Mutating a nanobody against a cupin domain

The target is a cupin type-2 domain-containing protein from Candidatus Edwardsbacteria: MVTIETLDFNTAEKARKGVFSQPQALVNYLHLKQGQEVPKHLANADMVYLIVLQGEGVFNFEEKDHVMKHGQLAAVTRGTPMHITNQRPEDLGFLVIKTPNPEIE

The starting binder is a 118-residue nanobody: QVQLVESGGGLVQPGGSLRLSCVDSRSIFSRYDMNWYRQAPGKERELVAALLSDGLLFYADSVKGRFTISRDNAKNTVYLQMRDLKPEDTAVYYCNLLRSGEDGLGPWGQGTQVTVSS

Folding the sequences together gives this model.
């Protein structure tokens, strides 16, 4: 089975969109406007991949800031503290891919 | 649902103790990651403690050794035991039960106020 999804990069507020959810992987799209954040939390899947699709964000992993922009991606293991902010006027859009899916038993 | 209810806050003297509670009725409670955040006036919300579903623990440096997060799966309750409280611990405390880290985007509950003053 093939499922194709299109992301809408034009949102009025901070947004989270579930893109795909199977036992093998959870794929979410997150959209942050200037000054918005994903509050500090721990990575909750064996692997969490973060892929920047649009804009530039500050991705803090383990108390270290990484400026990540379009075309960059990170791989993060379970229990890693992370905090994501958009300090730029341009919107930040990125995928969060979790394997295995932590929302499905 | 977003039916998390925080309780147990109050006014306490420096050096005192409080135990915060957060209750949720979902049947798979033991599968969720448990987080406590706090927010003082004029400050950003900060992660204070976390307990992942596999038992992995996190504490902010400012509370290590003084705060303990725990859960009681039979009561669908997560606790934050706070000991040796300091004026700097004054804040509204929020719990969040997460299946995904992005759940921390909100909505947030009302929280419970902790005030430490002499």
């Amino acid at each position: 089975m093939v499922t194709i999804e299109t992301l809408d990069f034009n949102t009025a507020e901070k947004a989270r969109k579930g893109v795909f959810s199977q036992p093998q992987a959870l794929v979410n799209y997150l959209h942050l406007k200037q000054g918005q954040e994903v509050p500090k939390h721990l990575a909750n899947a064996d692997m969490v991949y973060l892929i920047v699709l649009q804009g530039e964000g500050v991705f803090n992993f383990e108390e270290k800031d990484h400026v990540m922009k379009h075309g960059q991606l990170a791989a993060v293991t379970r229990g890693t503290p992370m905090h994501i902010t958009n300090q730029r006027p341009e919107d930040l859009g990125f995928l969060v891919i979790k394997t295995p899916n932590p929302e499905i038993e | 649902q977003v039916q998390l209810v925080e309780s147990g806050g109050g006014l306490v003297q420096p050096g005192g103790s409080l135990r915060l509670s957060c209750v949720d009725s979902r049947s798979i409670f033991s599968r969720y990651d448990m987080n406590w955040y706090r927010q003082a006036p004029g400050k950003e919300r900060e992660l204070v403690a976390a307990l992942l579903s596999d038992g992995l623990l996190f504490y902010a440096d400012s509370v290590k050794g003084r705060f303990t997060i725990s859960r009681d799966n039979a009561k669908n309750t997560v606790y934050l035991q706070m000991r040796d409280l300091k004026p700097e611990d004054t804040a509204v405390y929020y719990c969040n039960l997460l299946r995904s880290g992005e759940d921390g985007l909100g909505p947030w509950g009302q929280g419970t106020q902790v005030t430490v003053s002499s």

Residues are numbered sequentially along each chain, not by an antibody scheme. In the starting model, the binder's CDR2 covers target L42, R78, G79 and P81, and its framework meets target K40. CDR1 reaches target N44 and E105, while CDR3 lies against target K14, R16, L30, V38 and E103.

All structures and changes in binding here are computed, and none is measured. Each round mutates the incumbent, meaning the best binder so far, and compares the variant with it.

Round 1. F58W changes a CDR2 phenylalanine that rests on target L42 and P81. Once it is made, the binder is predicted to grip the target more tightly than the starting design does. The tryptophan keeps those contacts and also reaches target K40. Its broader ring probably covers more of this surface, since the hydrocarbon stem of a lysine can serve as a packing partner much as leucine and proline do. F58W is carried forward.

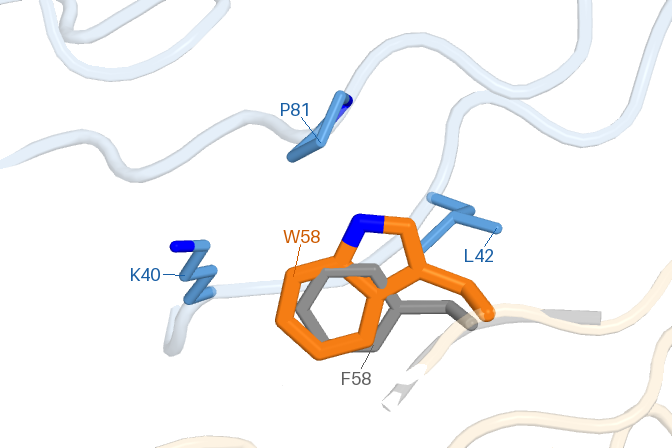
F58W beside target K40, L42 and P81, with the old side chain in gray, the new one in orange and target residues in blue. Each close-up shows one of several predicted models, with close polar atoms joined by dashes; the description keeps to bonds found in a majority of the models.

Round 2. L105D replaces a CDR3 leucine lying against target K14, R16 and V38. I'd call it a heavy loser for predicted binding. The variant cannot be placed on the target with confidence, so its new contacts are unknown. Nearby lysine and arginine might seem to invite an acid, but the leucine probably supplies nonpolar packing that a short, charged side chain cannot replace. The incumbent keeps L105.

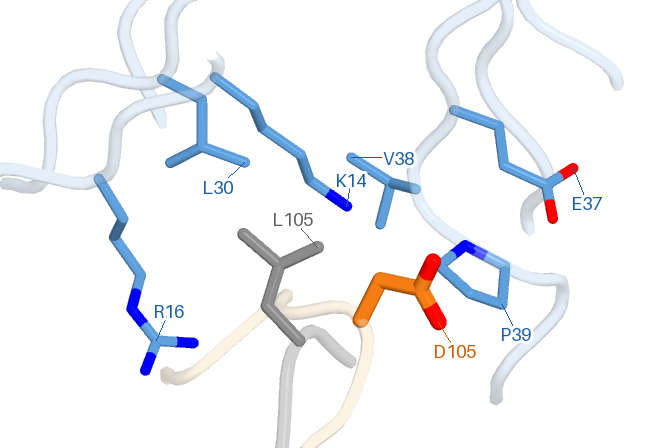
L105D laid onto the earlier design's pose, with target K14, R16, L30, E37, V38 and P39.

Round 3. L52V shortens a CDR2 side chain that touches target L42 and R78. In summary, the predicted change is neutral. Valine still meets L42 but no longer reaches R78, which suggests that this position's contact with the arginine is dispensable when a small nonpolar residue remains on the leucine. With no gain to keep, L52 stays.

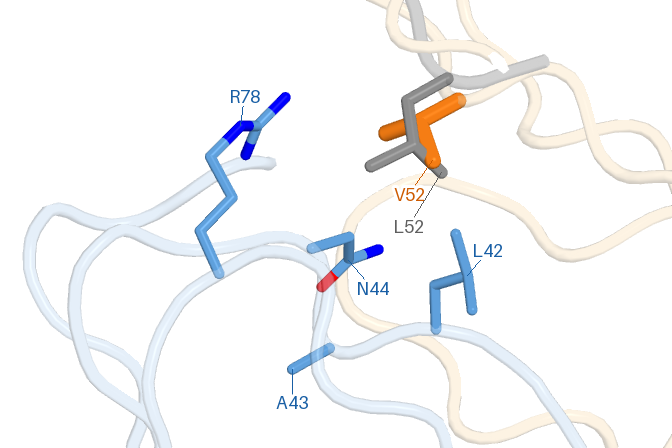
L52V near target L42, A43, N44 and R78.

Round 4. S100P/G106Y alters two CDR3 positions: the serine sits against target P102, and the glycine has no consistent contact with the target. For modelled binding, the pair is beneficial. The proline only grazes target P102 and E103, and the tyrosine finds no lasting partner, so the contacts do not explain the gain. Adding proline and removing glycine could both stiffen the loop, but neither mutation can be credited alone. Both enter the incumbent.

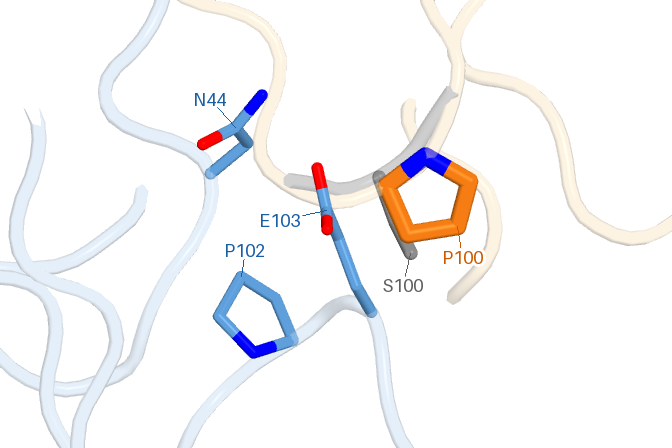
S100P near target N44, P102 and E103.

Round 5. E102G removes the side chain of a CDR3 residue whose backbone hydrogen-bonds to target N44 and K98. The variant is predicted to engage the target about as strongly as the incumbent does. Glycine makes the same backbone bonds, although binder L105 loses touch with target L30. At this stage, position 102 appears to work mainly through its main chain. The glutamate is retained.

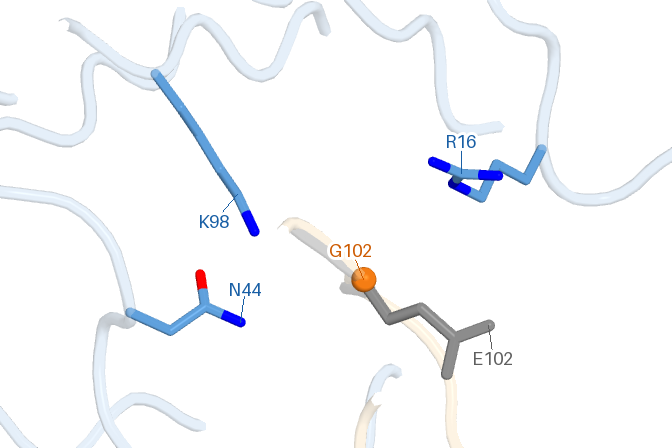
E102G with target R16, N44 and K98.

Round 6. G104L adds a side chain where a CDR3 glycine only brushes target V38, P39 and H41. Relative to the incumbent, it is predicted to benefit binding. The leucine settles against target K14 and A15, and contacts shift around it. Binder G101 gains a backbone hydrogen bond to target N28, binder E102 meets target K17, and binder D54 packs against target R78. Meanwhile, binder D103 loses its salt bridge to target R16, and binder L105 leaves target K14 and L30. New nonpolar packing and a reseated loop may both contribute. G104L is carried forward.

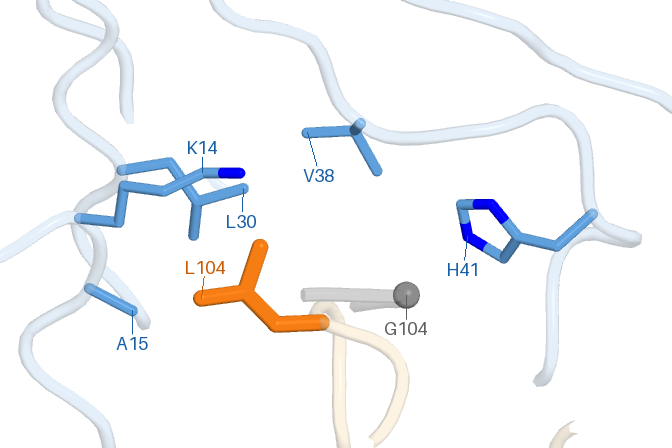
G104L among target K14, A15, L30, V38 and H41.

Round 7. M34L exchanges a CDR1 methionine that makes no regular contact with the target. With this mutation, the binder is expected to hold the target about as tightly as the incumbent does. The leucine also stays out of the interface, and swapping similar hydrophobic residues there probably leaves the binding surface intact. M34 remains.

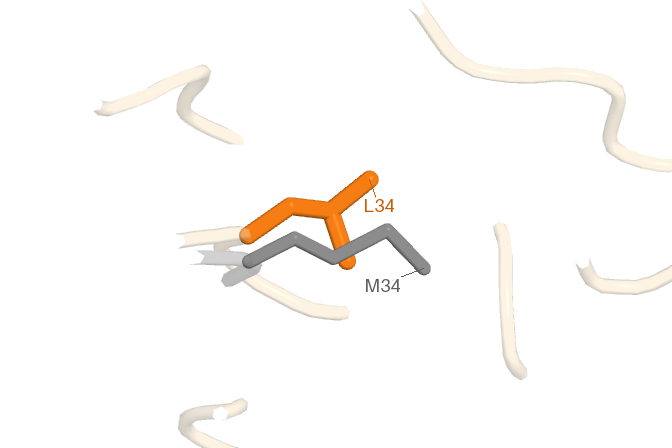
M34L, with no target residue close enough to draw.

Round 8. S53T adds a methyl group to a CDR2 serine that has no stable partner on the target. I'd call it neutral for predicted binding. Threonine finds no partner either. Elsewhere, binder R31 loses a hydrogen bond to the backbone of target E103, apparently at little cost. The incumbent is unchanged.

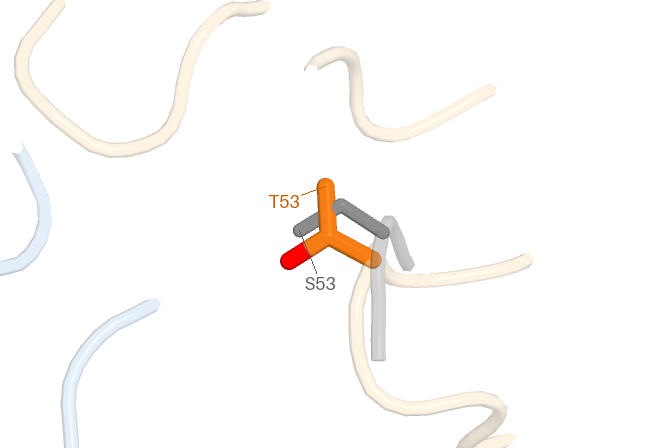
S53T, with no target residue within drawing range.

Round 9. L57E puts a charge in place of a CDR2 leucine that does not consistently touch the target. The computed result is a neutral change. The glutamate also stays clear of the target, which probably explains why the charge is tolerated. In CDR3, hydrogen bonds to target N28 and K98 give way to contacts with target H41 and V38, with no evident net effect. L57 is kept.

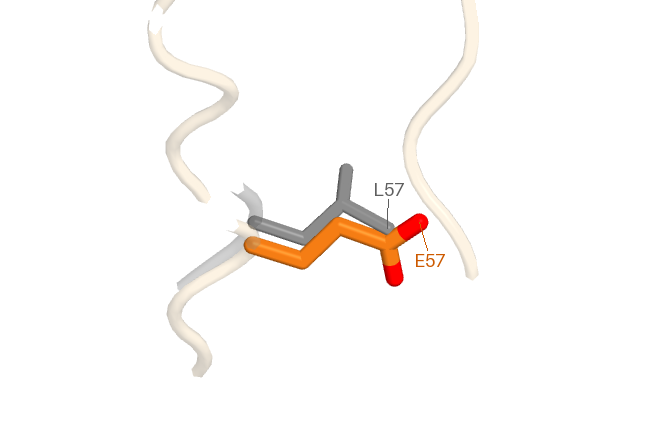
L57E, with no target residue near enough to show.

Round 10. L52F puts an aromatic ring in place of the CDR2 leucine on target L42 and R78. For predicted binding, it is very harmful. Phenylalanine keeps those contacts and adds target G79, but its neighbors lose their packing: binder D54 on target R78, binder L56 on target G79, and binder W58 on target K40. Gains elsewhere at target L42 and H41 do not compensate. Since the smaller valine is tolerated, the ring is probably too bulky and props CDR2 away from the surface. It is not adopted.

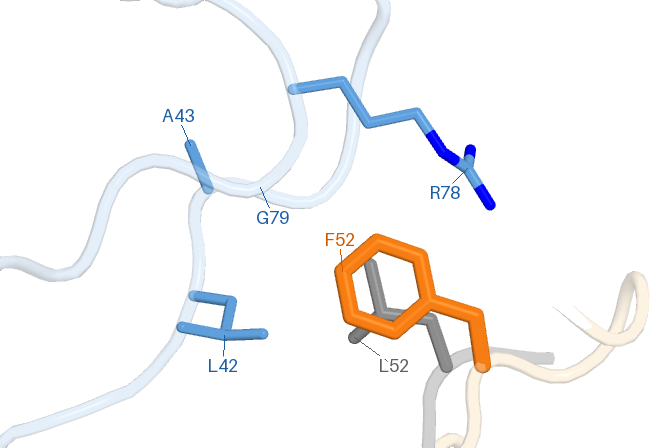
L52F beside target L42, A43, R78 and G79.

Round 11. L52K gives the same leucine, still lying on target L42 and R78, a longer and positively charged replacement. This variant is predicted to engage the target far less strongly than the incumbent does. Lysine touches target L42 and N44 and hydrogen-bonds to the L42 backbone, yet binder D54 and L56 again lose their packing on target R78 and G79. Sheltering a positive charge near an arginine is probably costly. Together, the substitutions here point to a compact, nonpolar side chain, and L52 stays.

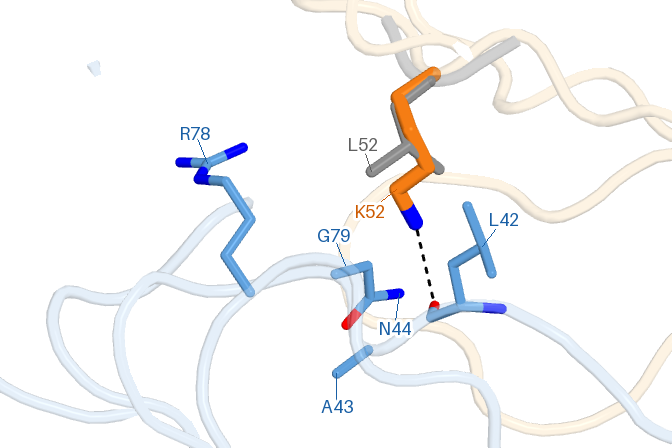
L52K beside target L42, A43, N44, R78 and G79.

Round 12. D54W/E102Y replaces two acids with aromatics. In CDR2, D54 packs against target R78 and forms a salt bridge with it. In CDR3, E102 now does likewise with target K17, makes backbone hydrogen bonds to target N44 and K98, and sits near the like charge of target E103. The pair is predicted to be highly detrimental relative to the incumbent. Tryptophan still touches R78 and tyrosine meets target R16, but the salt bridges and backbone bonds vanish, as does binder L56's contact with target G79. New links from binder D33 to target N44 and binder R99 to target E103 fall short. The lost polar pairings are a plausible cause, though the blame cannot be divided. Both acids remain.

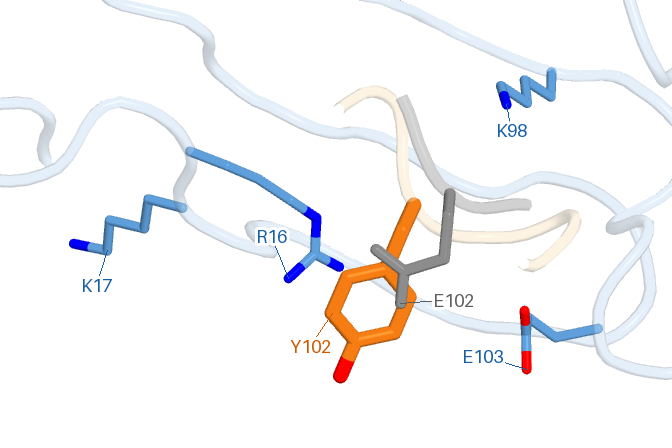
E102Y with target R16, K17, K98 and E103.

Round 13. P100L replaces the CDR3 proline that lightly touches target P102 and E103. Once it is made, the binder is predicted to grip more loosely than the incumbent does. Leucine packs more fully against those residues, and binder D33 gains a hydrogen bond to target N44, but binder E102 loses its backbone bond to that asparagine. Proline's hold on the loop's shape may be worth more than the extra contact. P100 stays.

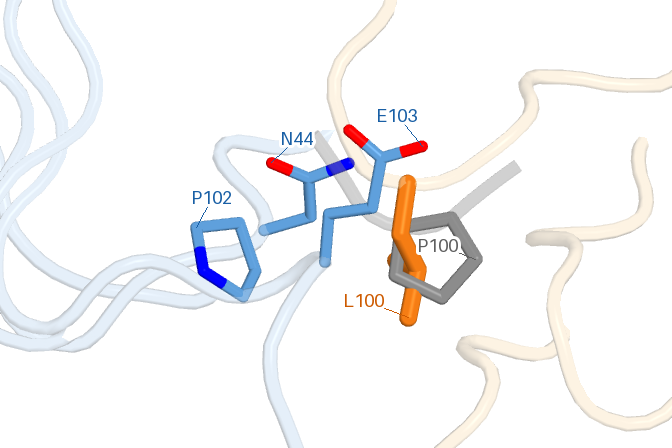
P100L near target N44, P102 and E103.

Round 14. D33H/W58L changes a CDR1 aspartate that just skims target N44, along with the CDR2 tryptophan spanning target K40, L42 and P81. I'd call the pair a major loser for modelled binding. Histidine rests against N44, while leucine keeps L42 and P81 but gives up K40. Packing also disappears between binder D54 and target R78, and between binder L104 and target K14. The result fits the value of a large ring at 58 seen in round 1, but the histidine may share the responsibility. Neither mutation is kept.

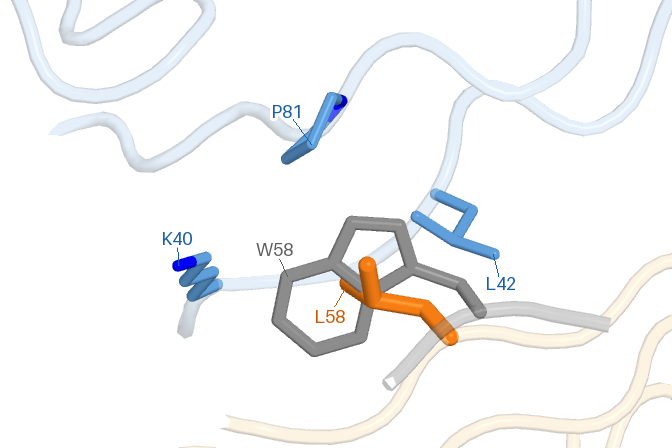
W58L with target K40, L42 and P81.

Round 15. R31E reverses the charge of a CDR1 arginine that lies against target E105, forms a salt bridge with it, and hydrogen-bonds to the backbone of target E103. The prediction amounts to a setback. The glutamate holds no contact with the target, probably because this acidic stretch repels it. CDR3 contacts also shift toward target H41 and R16, while binder E102's salt bridge to target K17 and binder D103's bond to target N28 are lost. R31 is retained.

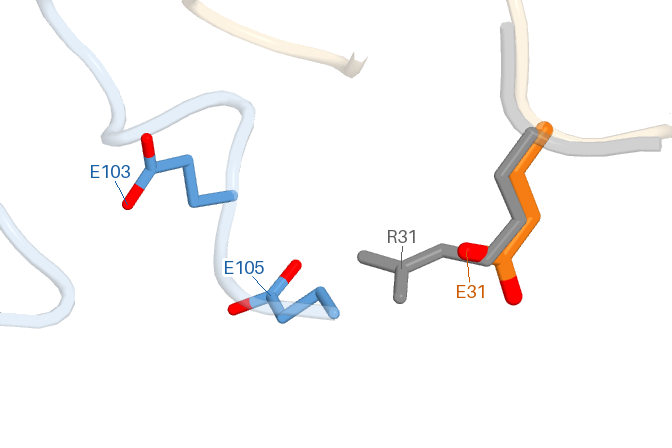
R31E near target E103 and E105.

Round 16. D54Y replaces only the CDR2 aspartate that packs on target R78 and pairs with its charge. For binding, it is predicted to be severely harmful. Tyrosine touches the arginine but cannot form the salt bridge. Binder L56 again leaves target G79, and binder R99 comes near the like charge of target K17. As with the tryptophan in round 12, lost charge pairing and added bulk may both matter. The incumbent stands.

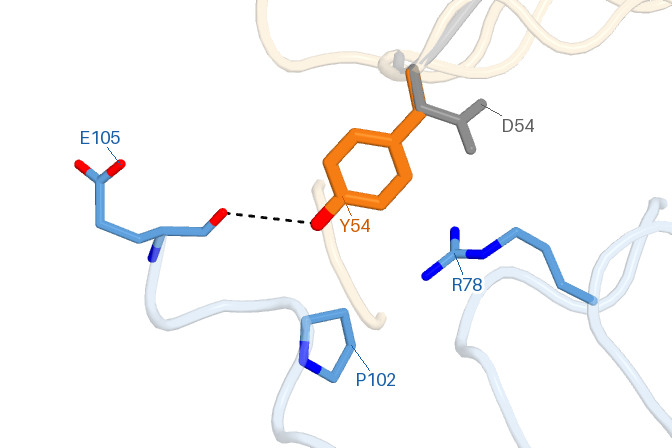
D54Y with target R78, P102 and E105.

The best design overall carries F58W/S100P/G104L/G106Y. It has a confidently modelled interface and is predicted to bind far better than the starting nanobody: QVQLVESGGGLVQPGGSLRLSCVDSRSIFSRYDMNWYRQAPGKERELVAALLSDGLLWYADSVKGRFTISRDNAKNTVYLQMRDLKPEDTAVYYCNLLRPGEDLLYPWGQGTQVTVSS

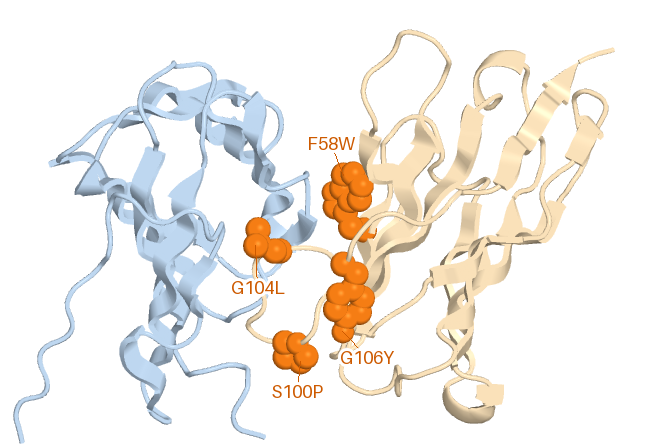
The final complex, with the target in pale blue, the binder in pale orange and side chains that differ from the start as orange spheres.

Against this target, the predictions favor a close-fitting CDR2. That means a large aromatic at binder position 58 over target K40, L42 and P81, a compact aliphatic residue at 52 on target L42, and aspartate at 54 opposite target R78. Several of the largest predicted losses coincide with binder L56 leaving target G79. In CDR1, arginine at 31 suits the acidic end of the target around E105.

In CDR3, the predictions favor leucine at 104 against target K14 and A15, leucine at 105, which ends up on target P39, and proline at 100, adopted together with tyrosine at 106. The final model also anchors the backbone of binder G101 and E102 to target N28, N44 and K98, and pairs binder D103 with target K98, though positions 101 and 103 are never varied.

The predictions argue against phenylalanine or lysine at binder position 52, aromatics at 54, and acids at 31 or 105. The substitutions tried at 34, 53 and 57, which lack target contacts, make little computed difference. A new contact at the mutated position seems to help only when the interface around it still fits.